Student: The target is a glutaredoxin domain-containing protein, and its site combines a helical stretch rich in lysine and glutamate with neighbouring loops.

The target sequence: MTEITSITDWKKNIMDSNFLLLITKESCEDCREVERYLENHDYRIDEYDIKKINLDNLESKKLIESMEWIKIEVDYVPFWSLIIDSIRVKSIKGNIELVKEIL

The starting antibody Fv: VH: EVQLVQSGAEVKKPGASVKVSCKASGYNFIDHDIHWVRQAPGQGLEWIGYIDPENGGTTYARKFQGRVTMTADTSTSTVYMELSSLRSEDTAVYYCAREHLILKGVFGYWGQGTLVTVSS VL: DVQVTQSPSSLSASVGDRVTITCRSSQSLLDEFGKNKLSWYLHKPGKAPQLLIYEATNRLSGVPDRFSGSGSGTDFTLTISSLQPEDFATYYCQQGYDDLLTFGQGTKVEIK

The predicted pose of the binder on its target:
């Protein structure tokens, strides 16, 4: 599963593809369950590849600080956003069962 | 829905201890630090400290070091704050507050408060 | 330890008034990412504190746009552009720069 850790990587990924963004923390057991599920499903749900931001990755601190919407909207992990044409079009918080509600 | 539900009011004598509980629901308990804040009558808000429920790590304000102990029980999603050697100036409403997932030192969710009265 | 001091300690105002409250920190609250680690809370008797502003200027979702925060470094301001009946309360600034957090002493806003 691709992890996005920099502003440059973020801009490249949203320009090059539509994808499902997964936001996680290291302490999050539900996040680990989701990642185990995705490993067995080629890190895809429907037509979308999954790309991750890990809130606890020190290399990603500058990226996370640049993304004001994360601070406002992400109050629970796992957190999901659907990215279409460089825009976050839908978001949901919860496990793998709930993510299908935004596809 | 995120909720922090605290234990009921307490009346204590000087020299005693009090243990206030804060039961969390509606989120992944170990993902958020829990802070404690109090307000004595006629006074402002005063920060006491926090606990990381993942590992039990704590940090306390200097004023409370040695008198406060915070613990977490992950099986019940409950945080406890125990204050010992109580004095009349410890009379206050005690709040637990959940730290924001990303913004350290930012509190969007609070318990309803627990009145602790210390009187002879 | 980092101290934050509010001014005034109390004020009286009428519905519709513009209200300004200041908060001064003993040291800069600006972190390495250019974010000011200062929050503003509203507190009413018998209720828990309510977060209004984080990182000095960012309004929490659901907070009315009449509330605004400004300032940087050591000097910060909370402004209520047009006071409403539900806005009489005590307001607190709080620094989150240091691991040992501190609140200002509060500003009580009373309706005339």
């Amino acid at each position: 599963m691709t992890e996005i850790t920099s502003i440059t990587d973020w801009k490249k990924n949203i320009m090059d593809s539509n994808f499902l963004l997964l936001i996680t923390k290291e302490s999050c057991e539900d996040c680990r369950e989701v990642e185990r599920y995705l490993e067995n499903h080629d890190y895809r749900i429907d037509e979308y590849d999954i790309k991750k931001i890990n809130l606890d990755n020190l290399e990603s601190k500058k990226l996370i600080e640049s993304m004001e919407w994360i601070k406002i909207e992400v109050d629970y992990v796992p957190f999901w956003s659907l990215i279409i044409d460089s825009i976050r079009v839908k978001s949901i918080k919860g496990n793998i069962e709930l993510v299908k509600e935004i596809l | 829905e995120v909720q922090l539900v605290q234990s009921g009011a307490e009346v204590k004598k000087p020299g005693a201890s009090v243990k206030v509980s804060c039961k969390a629901s509606g989120y992944n308990f170990i993902d958020h630090d829990i802070h404690w804040v109090r307000q004595a009558p006629g006074q402002g808000l005063e920060w006491i400290g926090y606990i990381d429920p993942e590992n039990g790590g704590t940090t306390y304000a200097r004023k409370f070091q040695g008198r406060v102990t915070m613990t977490a029980d992950t099986s019940t999603s409950t945080v406890y704050m125990e204050l010992s050697s109580l004095r009349s100036e410890d009379t206050a409403v005690y709040y637990c507050a959940r730290e924001h997932l990303i913004l350290k030192g930012v509190f969007g969710y609070w318990g309803q408060g627990t009145l602790v009265t210390v009187s002879s | 330890d980092v101290q934050v001091t509010q001014s005034p300690s109390s004020l009286s105002a009428s519905v519709g008034d513009r209200v300004t409250i200041t908060c001064r920190s003993s040291q800069s609250l600006l972190d390495e990412f250019g974010k000011n680690k200062l929050s503003w809370y509203l507190h009413k008797p018998g209720k828990a504190p309510q977060l209004l502003i984080y990182e000095a200027t960012n309004r929490l979702s659901g907070v009315p746009d009449r509330f605004s925060g400004s300032g940087s470094g050591t000097d910060f301001t909370l402004t209520i552009s047009s006071l409403q009946p539900e806005d009489f309360a005590t307001y607190y600034c709080q620094q989150g720069y240091d691991d040992l957090l501190t609140f200002g002493q509060g500003t009580k806003v009373e309706i005339k």

How should I read the designs?

Tutor: Every statement about binding comes from a predicted interface, so structures and outcomes alike are computed, not measured. H: and L: mark the antibody's heavy and light chains, each numbered sequentially, and unprefixed residues belong to the target. Each design is built on and compared with the template, the best design so far.

Student: What do H:p.Asn28Tyr and H:p.Asp31Tyr do in CDR-H1?

Tutor: They are predicted to weaken binding. In the template, H:Asn28 hydrogen-bonds to the Val77 backbone, while H:Asp31 hydrogen-bonds to Ser27 and rests against Cys28. Tyrosines may be too bulky for these short polar links, but the mutant has no reliable pose to confirm that.

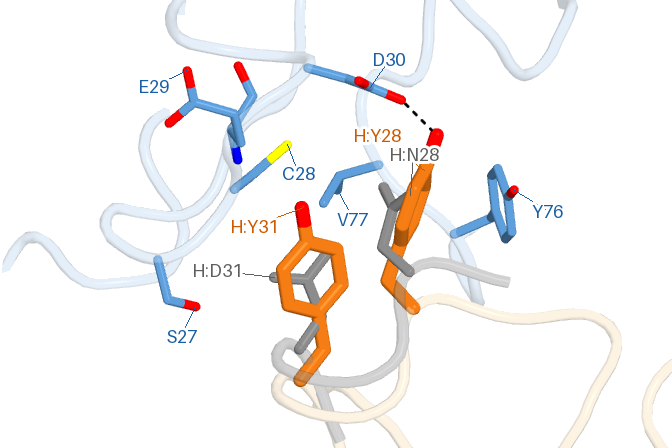
H:p.Asn28Tyr and H:p.Asp31Tyr near Ser27, Cys28 and Val77, with old side chains gray, new ones orange and target residues blue. These views use one predicted model apiece and draw its polar contacts as dashes; the discussion ignores those that don't recur across predictions.

Student: And H:p.Glu54Asp with L:p.Phe33Asp?

Tutor: Predicted affinity falls. H:Glu54 in CDR-H2 touches Ser27, and L:Phe33 in CDR-L1 lies against Lys61, Lys62 and Glu65. The new contacts are uncertain, but replacing that ring with aspartate plausibly sacrifices packing and brings negative charge toward Glu65.

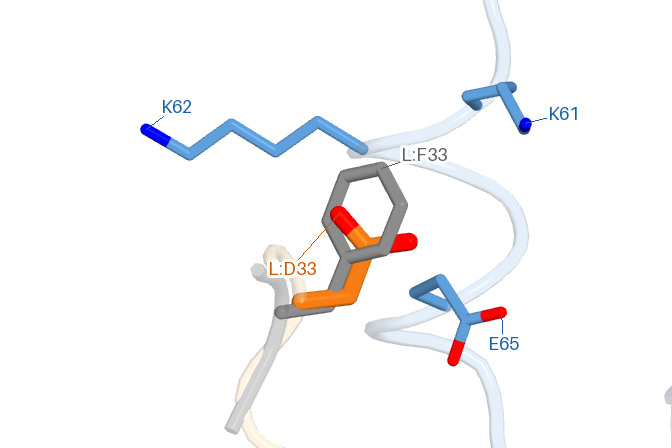
L:p.Phe33Asp beside Lys61, Lys62 and Glu65.

Student: What about H:p.Asp31His with L:p.Phe33Glu?

Tutor: This design is predicted to bind worse, and its placement is unresolved. Histidine may lose the hydrogen bond to Ser27, while glutamate, though longer than aspartate, still substitutes an acid for the ring beside Glu65.

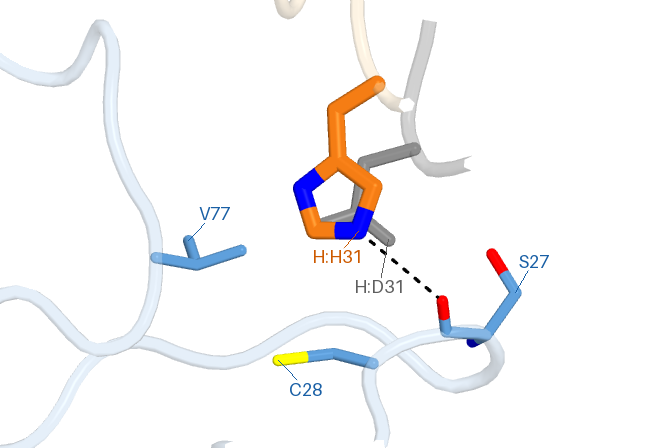
H:p.Asp31His near Ser27, Cys28 and Val77.

Student: How do H:p.Leu103Tyr and L:p.Lys35Ile fare?

Tutor: They give a poorer predicted binder. H:Leu103 in CDR-H3 leans on Lys71, and L:Lys35 in CDR-L1 sits near that same positive charge. Isoleucine should remove the repulsion, so perhaps the larger tyrosine fits badly or the lysine has some other value. No dependable structure settles it.

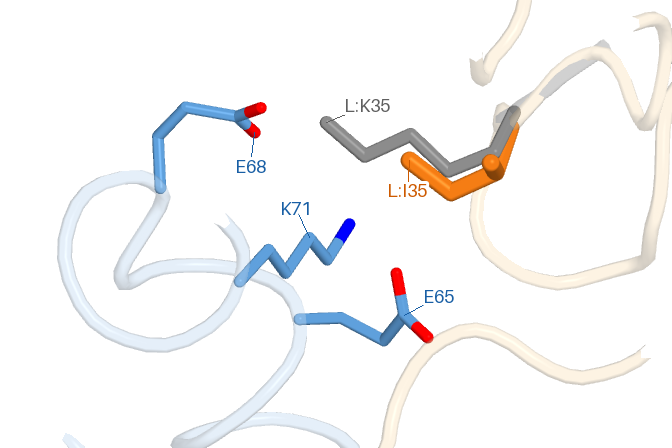
L:p.Lys35Ile near Glu65, Glu68 and Lys71.

Student: What if H:p.Glu54Asp comes with L:p.Phe33Pro?

Tutor: The pair is predicted to weaken binding. Proline adds no charge, but it removes the broad face against Lys61, Lys62 and Glu65 and constrains the loop. Either effect could matter, although the mutant's geometry is uncertain.

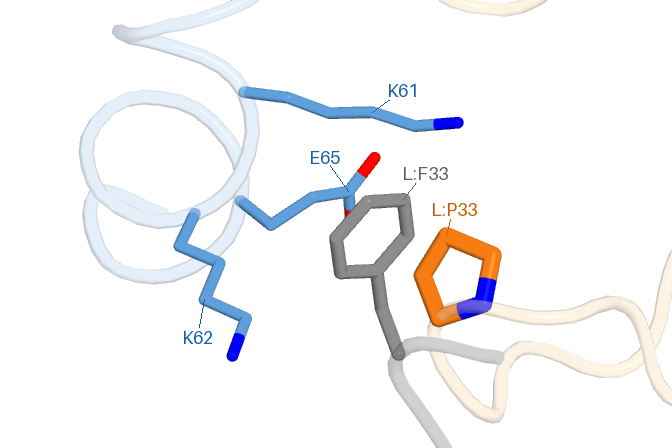
L:p.Phe33Pro beside Lys61, Lys62 and Glu65.

Student: And two charge reversals, H:p.Asp31Lys and L:p.Lys35Glu?

Tutor: Predicted affinity falls, with no clear docking arrangement. Glutamate could in principle attract Lys71, but a long lysine is unlikely to reproduce the bond from H:Asp31 to Ser27. Their separate effects are unknown.

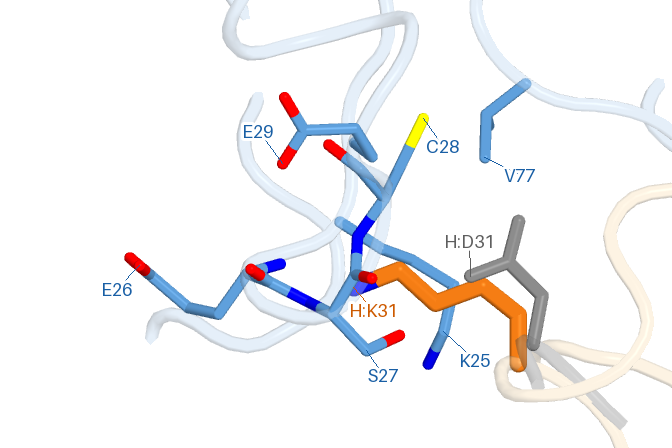
H:p.Asp31Lys near Lys25, Ser27 and Cys28.

Student: What comes of H:p.His100Asn with L:p.Phe33Asp?

Tutor: It is predicted to bind worse. H:His100 in CDR-H3 presses against Lys71 and hydrogen-bonds to its backbone. Asparagine offers less surface, though its contacts cannot be assigned, and the acid at L:33 could explain the loss by itself.

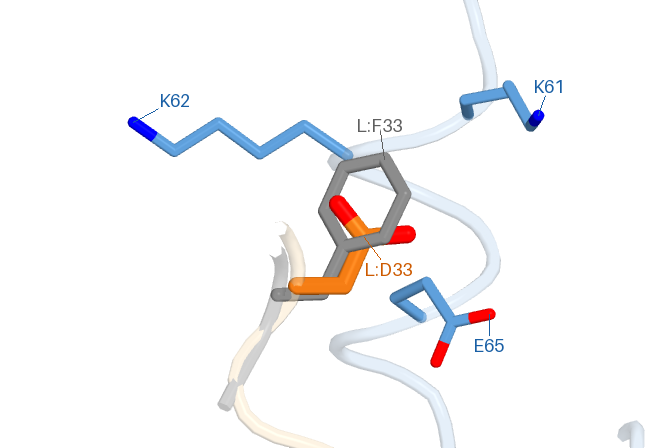
L:p.Phe33Asp with Lys61, Lys62 and Glu65.

Student: How about H:p.Asn28Trp and H:p.Ile102Tyr?

Tutor: That is a poorer predicted binder, without a trustworthy pose. H:Ile102 in CDR-H3 nestles among Leu55, Ile70 and Lys71, a largely nonpolar spot that tyrosine may overfill. Tryptophan also removes the amide that bonds to the Val77 backbone.

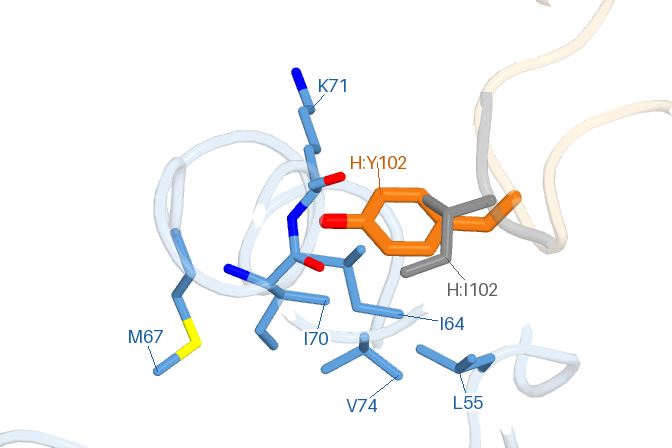
H:p.Ile102Tyr among Leu55, Ile70, Lys71 and Val74.

Student: What about L:p.Phe33Tyr with L:p.Lys35His?

Tutor: Together they are predicted to weaken binding. Tyrosine keeps an aromatic ring and histidine should lessen the positive charge near Lys71, so the old contacts do not explain this, and the new ones are unresolved.

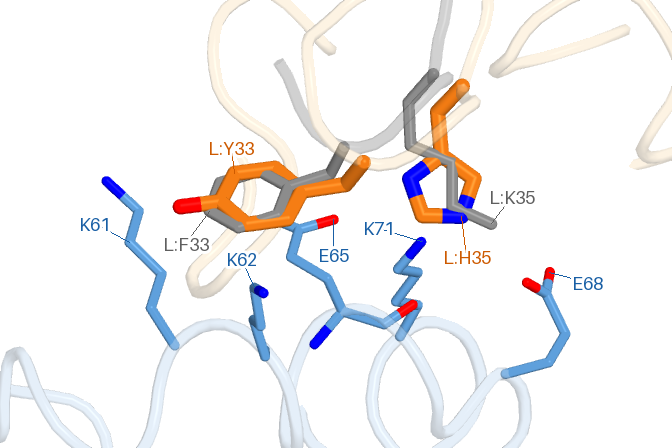
L:p.Phe33Tyr and L:p.Lys35His near Lys61, Glu65, Glu68 and Lys71.

Student: And H:p.Glu54Asp with L:p.Asn58Tyr?

Tutor: Predicted affinity rises, and both mutations enter the template. H:Asp54 touches Ser27 as the glutamate does. In CDR-L2, L:Asn58 hydrogen-bonds to Glu68, whereas L:Tyr58 packs against it. The ring's broader surface may be the advantage, but neither mutation appears alone.

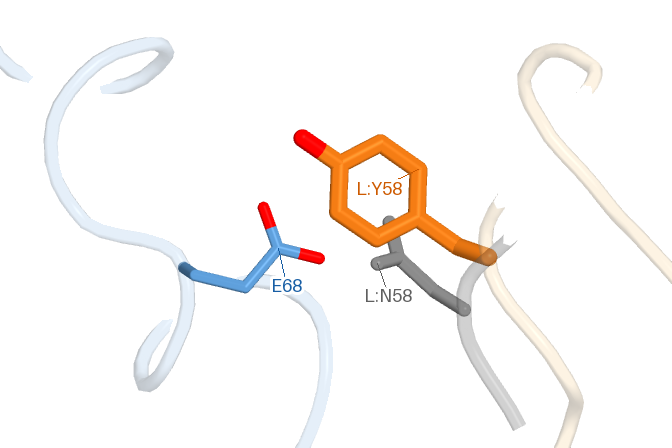
L:p.Asn58Tyr beside Glu68.

Student: What do H:p.Asn28Ile and H:p.Ile30Val do?

Tutor: They are predicted to weaken binding greatly. In this template, H:Asn28 rests on Tyr76 and still bonds to the Val77 backbone, while H:Ile30 only grazes Ser27. An isoleucine side chain cannot hydrogen-bond, making H:28 the likelier culprit, although the mutant cannot be placed reliably.

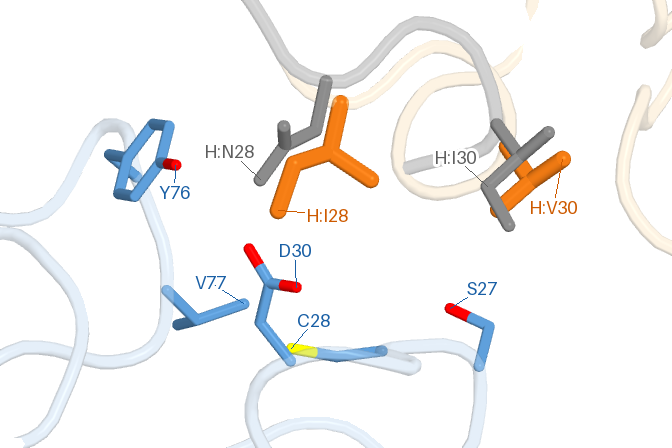
H:p.Asn28Ile and H:p.Ile30Val near Ser27, Tyr76 and Val77.

Student: How do H:p.Glu99Gln and H:p.Ile102Leu fare in CDR-H3?

Tutor: The design is predicted to bind far worse. H:Glu99 has no consistent target contact, while H:Ile102 fits against Leu55, Ile70, Lys71 and now Val74. Leucine's different branching may spoil that fit, or the glutamate may support the loop's shape. With no settled pose, both remain inferences.

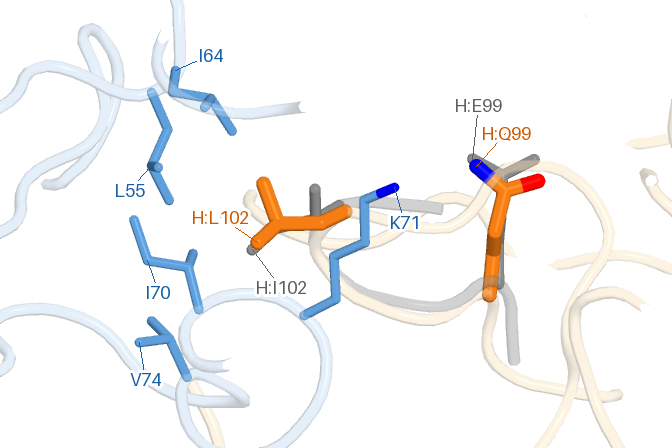
H:p.Glu99Gln and H:p.Ile102Leu with Leu55, Ile70, Lys71 and Val74.

Student: What about H:p.Leu103Trp with L:p.Phe33His?

Tutor: Predicted affinity falls sharply, and the new contacts are unclear. Tryptophan may crowd Lys71 where leucine fits, while histidine offers a smaller, more polar ring to Lys61, Lys62 and Glu65.

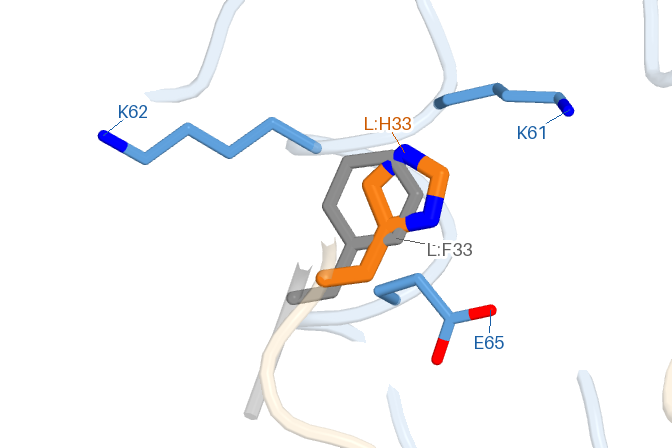
L:p.Phe33His beside Lys61, Lys62 and Glu65.

Student: And H:p.His100Arg with L:p.Phe33Tyr?

Tutor: This is a far better predicted binder, and it becomes the template. Where histidine contacts Lys71, H:Arg100 hydrogen-bonds to the Ile72 backbone and lies against Asp75, forming a salt bridge. L:Tyr33 keeps the packing on Lys61 and Glu65, though not Lys62 here. Elsewhere, the H:Leu101 backbone gains a hydrogen bond to Asp75, and L:Tyr54 meets Ile72. Arginine's reach and positive charge plausibly drive the gain, but the tyrosine's share is not isolated.

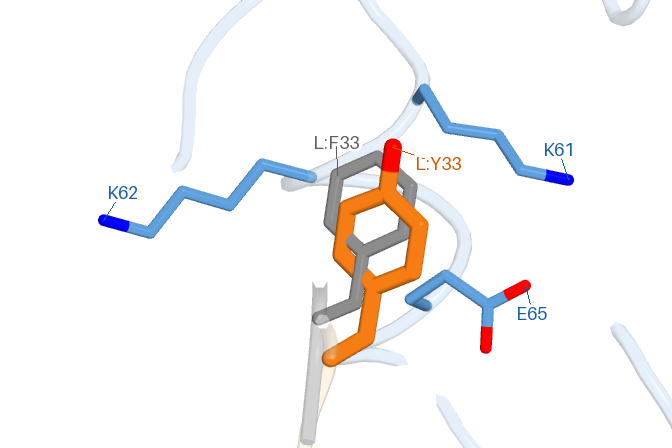
L:p.Phe33Tyr beside Lys61, Lys62 and Glu65.

Student: What follows from H:p.Phe107Leu and L:p.Tyr54Val?

Tutor: They are predicted to strengthen binding, and both are carried forward. Neither residue at H:107 in CDR-H3 makes steady contact with the target. Framework residue L:Tyr54 hydrogen-bonds to Glu68 and packs against Ile72, whereas valine merely brushes Ile72. These contacts do not explain the gain; smaller side chains might let neighbouring loops settle better.

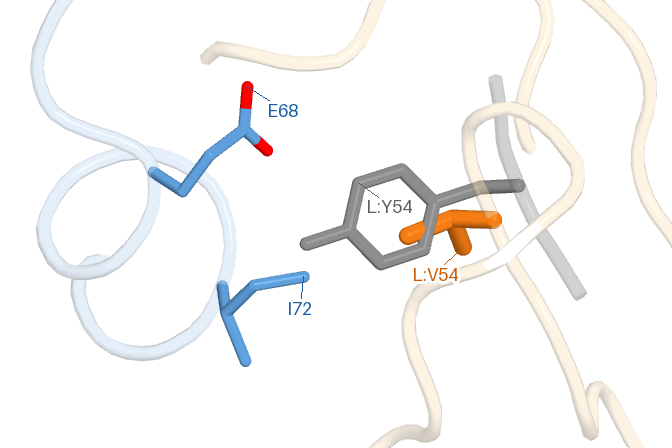
L:p.Tyr54Val near Glu68 and Ile72.

Student: How about H:p.Ile102Met with L:p.Tyr58Lys?

Tutor: It is predicted to bind far worse. Methionine keeps Leu55, Ile70 and Lys71 but loses Val74, and neighbouring H:Leu101 loses Leu55. L:Lys58 still touches Ile72 and trades ring packing on Glu68 for a salt bridge, while the acidic L:Asp31 and L:Glu55 no longer sit close to Glu65. The charges look better matched, which suggests that the lost packing matters more.

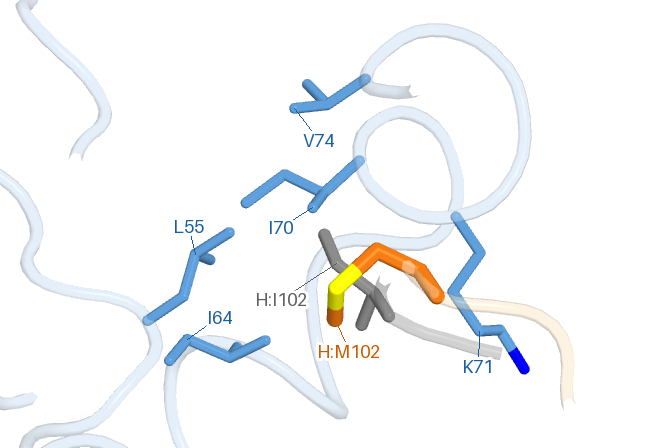
H:p.Ile102Met among Leu55, Ile70, Lys71 and Val74.

Student: What do H:p.Leu101Trp and H:p.Leu103Asp do?

Tutor: Predicted affinity falls steeply, leaving no credible pose. In the template, H:Leu101 is surrounded by Lys25, Leu55 and Val74 through Val77, probably with little room for tryptophan. Aspartate at H:103 could attract Lys71 but gives up leucine's nonpolar contact with it.

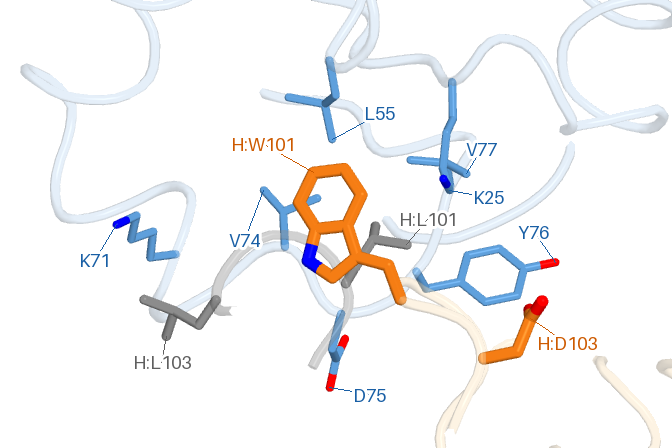
H:p.Leu101Trp and H:p.Leu103Asp near Leu55, Lys71, Val74 and Tyr76.

Student: And H:p.Arg100His with H:p.Leu103Gln?

Tutor: That is a much poorer predicted binder. The template's H:Arg100 bonds to the backbones of both Lys71 and Ile72 and pairs with Asp75. Shorter, mostly neutral histidine probably loses that salt bridge, and glutamine puts a polar group where leucine meets Lys71. Neither new side chain can be located with confidence.

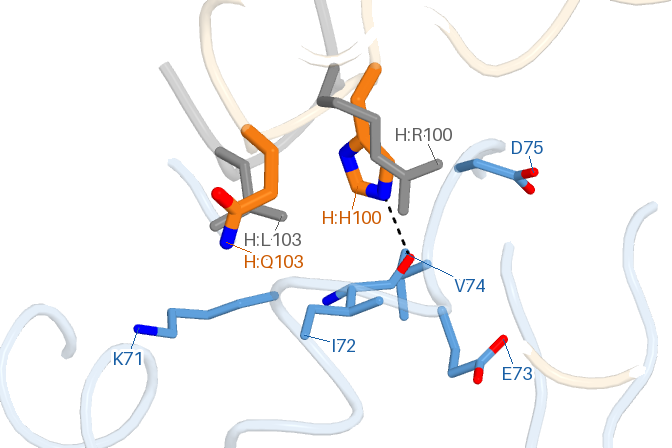
H:p.Arg100His and H:p.Leu103Gln near Lys71, Ile72 and Asp75.

Student: Which design is best overall?

Tutor: The one carrying H:p.Glu54Asp, H:p.His100Arg, H:p.Phe107Leu, L:p.Phe33Tyr, L:p.Tyr54Val and L:p.Asn58Tyr. It is predicted to bind far better than the start, with a confidently modelled interface.

Its sequence: VH: EVQLVQSGAEVKKPGASVKVSCKASGYNFIDHDIHWVRQAPGQGLEWIGYIDPDNGGTTYARKFQGRVTMTADTSTSTVYMELSSLRSEDTAVYYCARERLILKGVLGYWGQGTLVTVSS VL: DVQVTQSPSSLSASVGDRVTITCRSSQSLLDEYGKNKLSWYLHKPGKAPQLLIVEATYRLSGVPDRFSGSGSGTDFTLTISSLQPEDFATYYCQQGYDDLLTFGQGTKVEIK

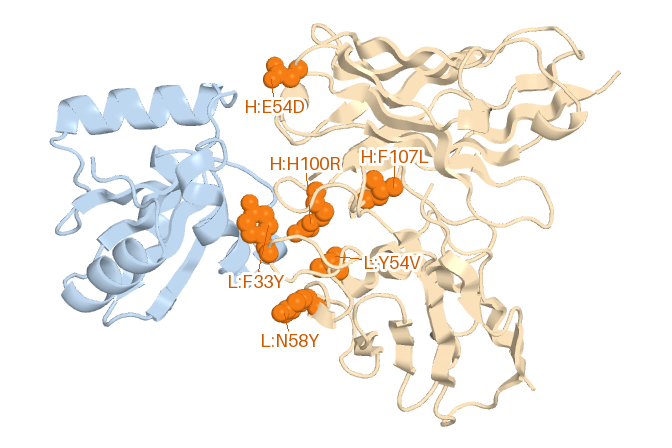
The whole final complex, with the target pale blue, the binder pale orange and side chains that differ from the start as orange spheres.

Student: So what does this target want from a binder?

Tutor: The predictions favor a closely fitted aliphatic CDR-H3: H:Leu101 against Leu55 and the loop from Val74 to Val77, H:Ile102 against Leu55, Ile70 and Val74, and H:Leu103 on Lys71. Beside it, they favor long, positive side chains, with H:Arg98 and H:Arg100 both forming salt bridges to Asp75 in the final model.

Along the helical stretch, they favor aromatic rings, with L:Tyr33 on Lys61, Lys62 and Glu65, and L:Tyr58 on Glu68 and Ile72. Even charged residues offer carbon chains for a ring to lie on. Salt bridges join L:Lys35 to Glu68 and L:Glu55 to Lys71, while the small, polar H:Asn28 and H:Asp31 hydrogen-bond to the Val77 backbone and Ser27.

Because the mutations come in pairs, individual blame is tentative. Still, the predictions argue against enlarging or reshaping H:101 to H:103, replacing those small polar residues, putting an acid or proline at L:33, or giving up packing for a better charge match.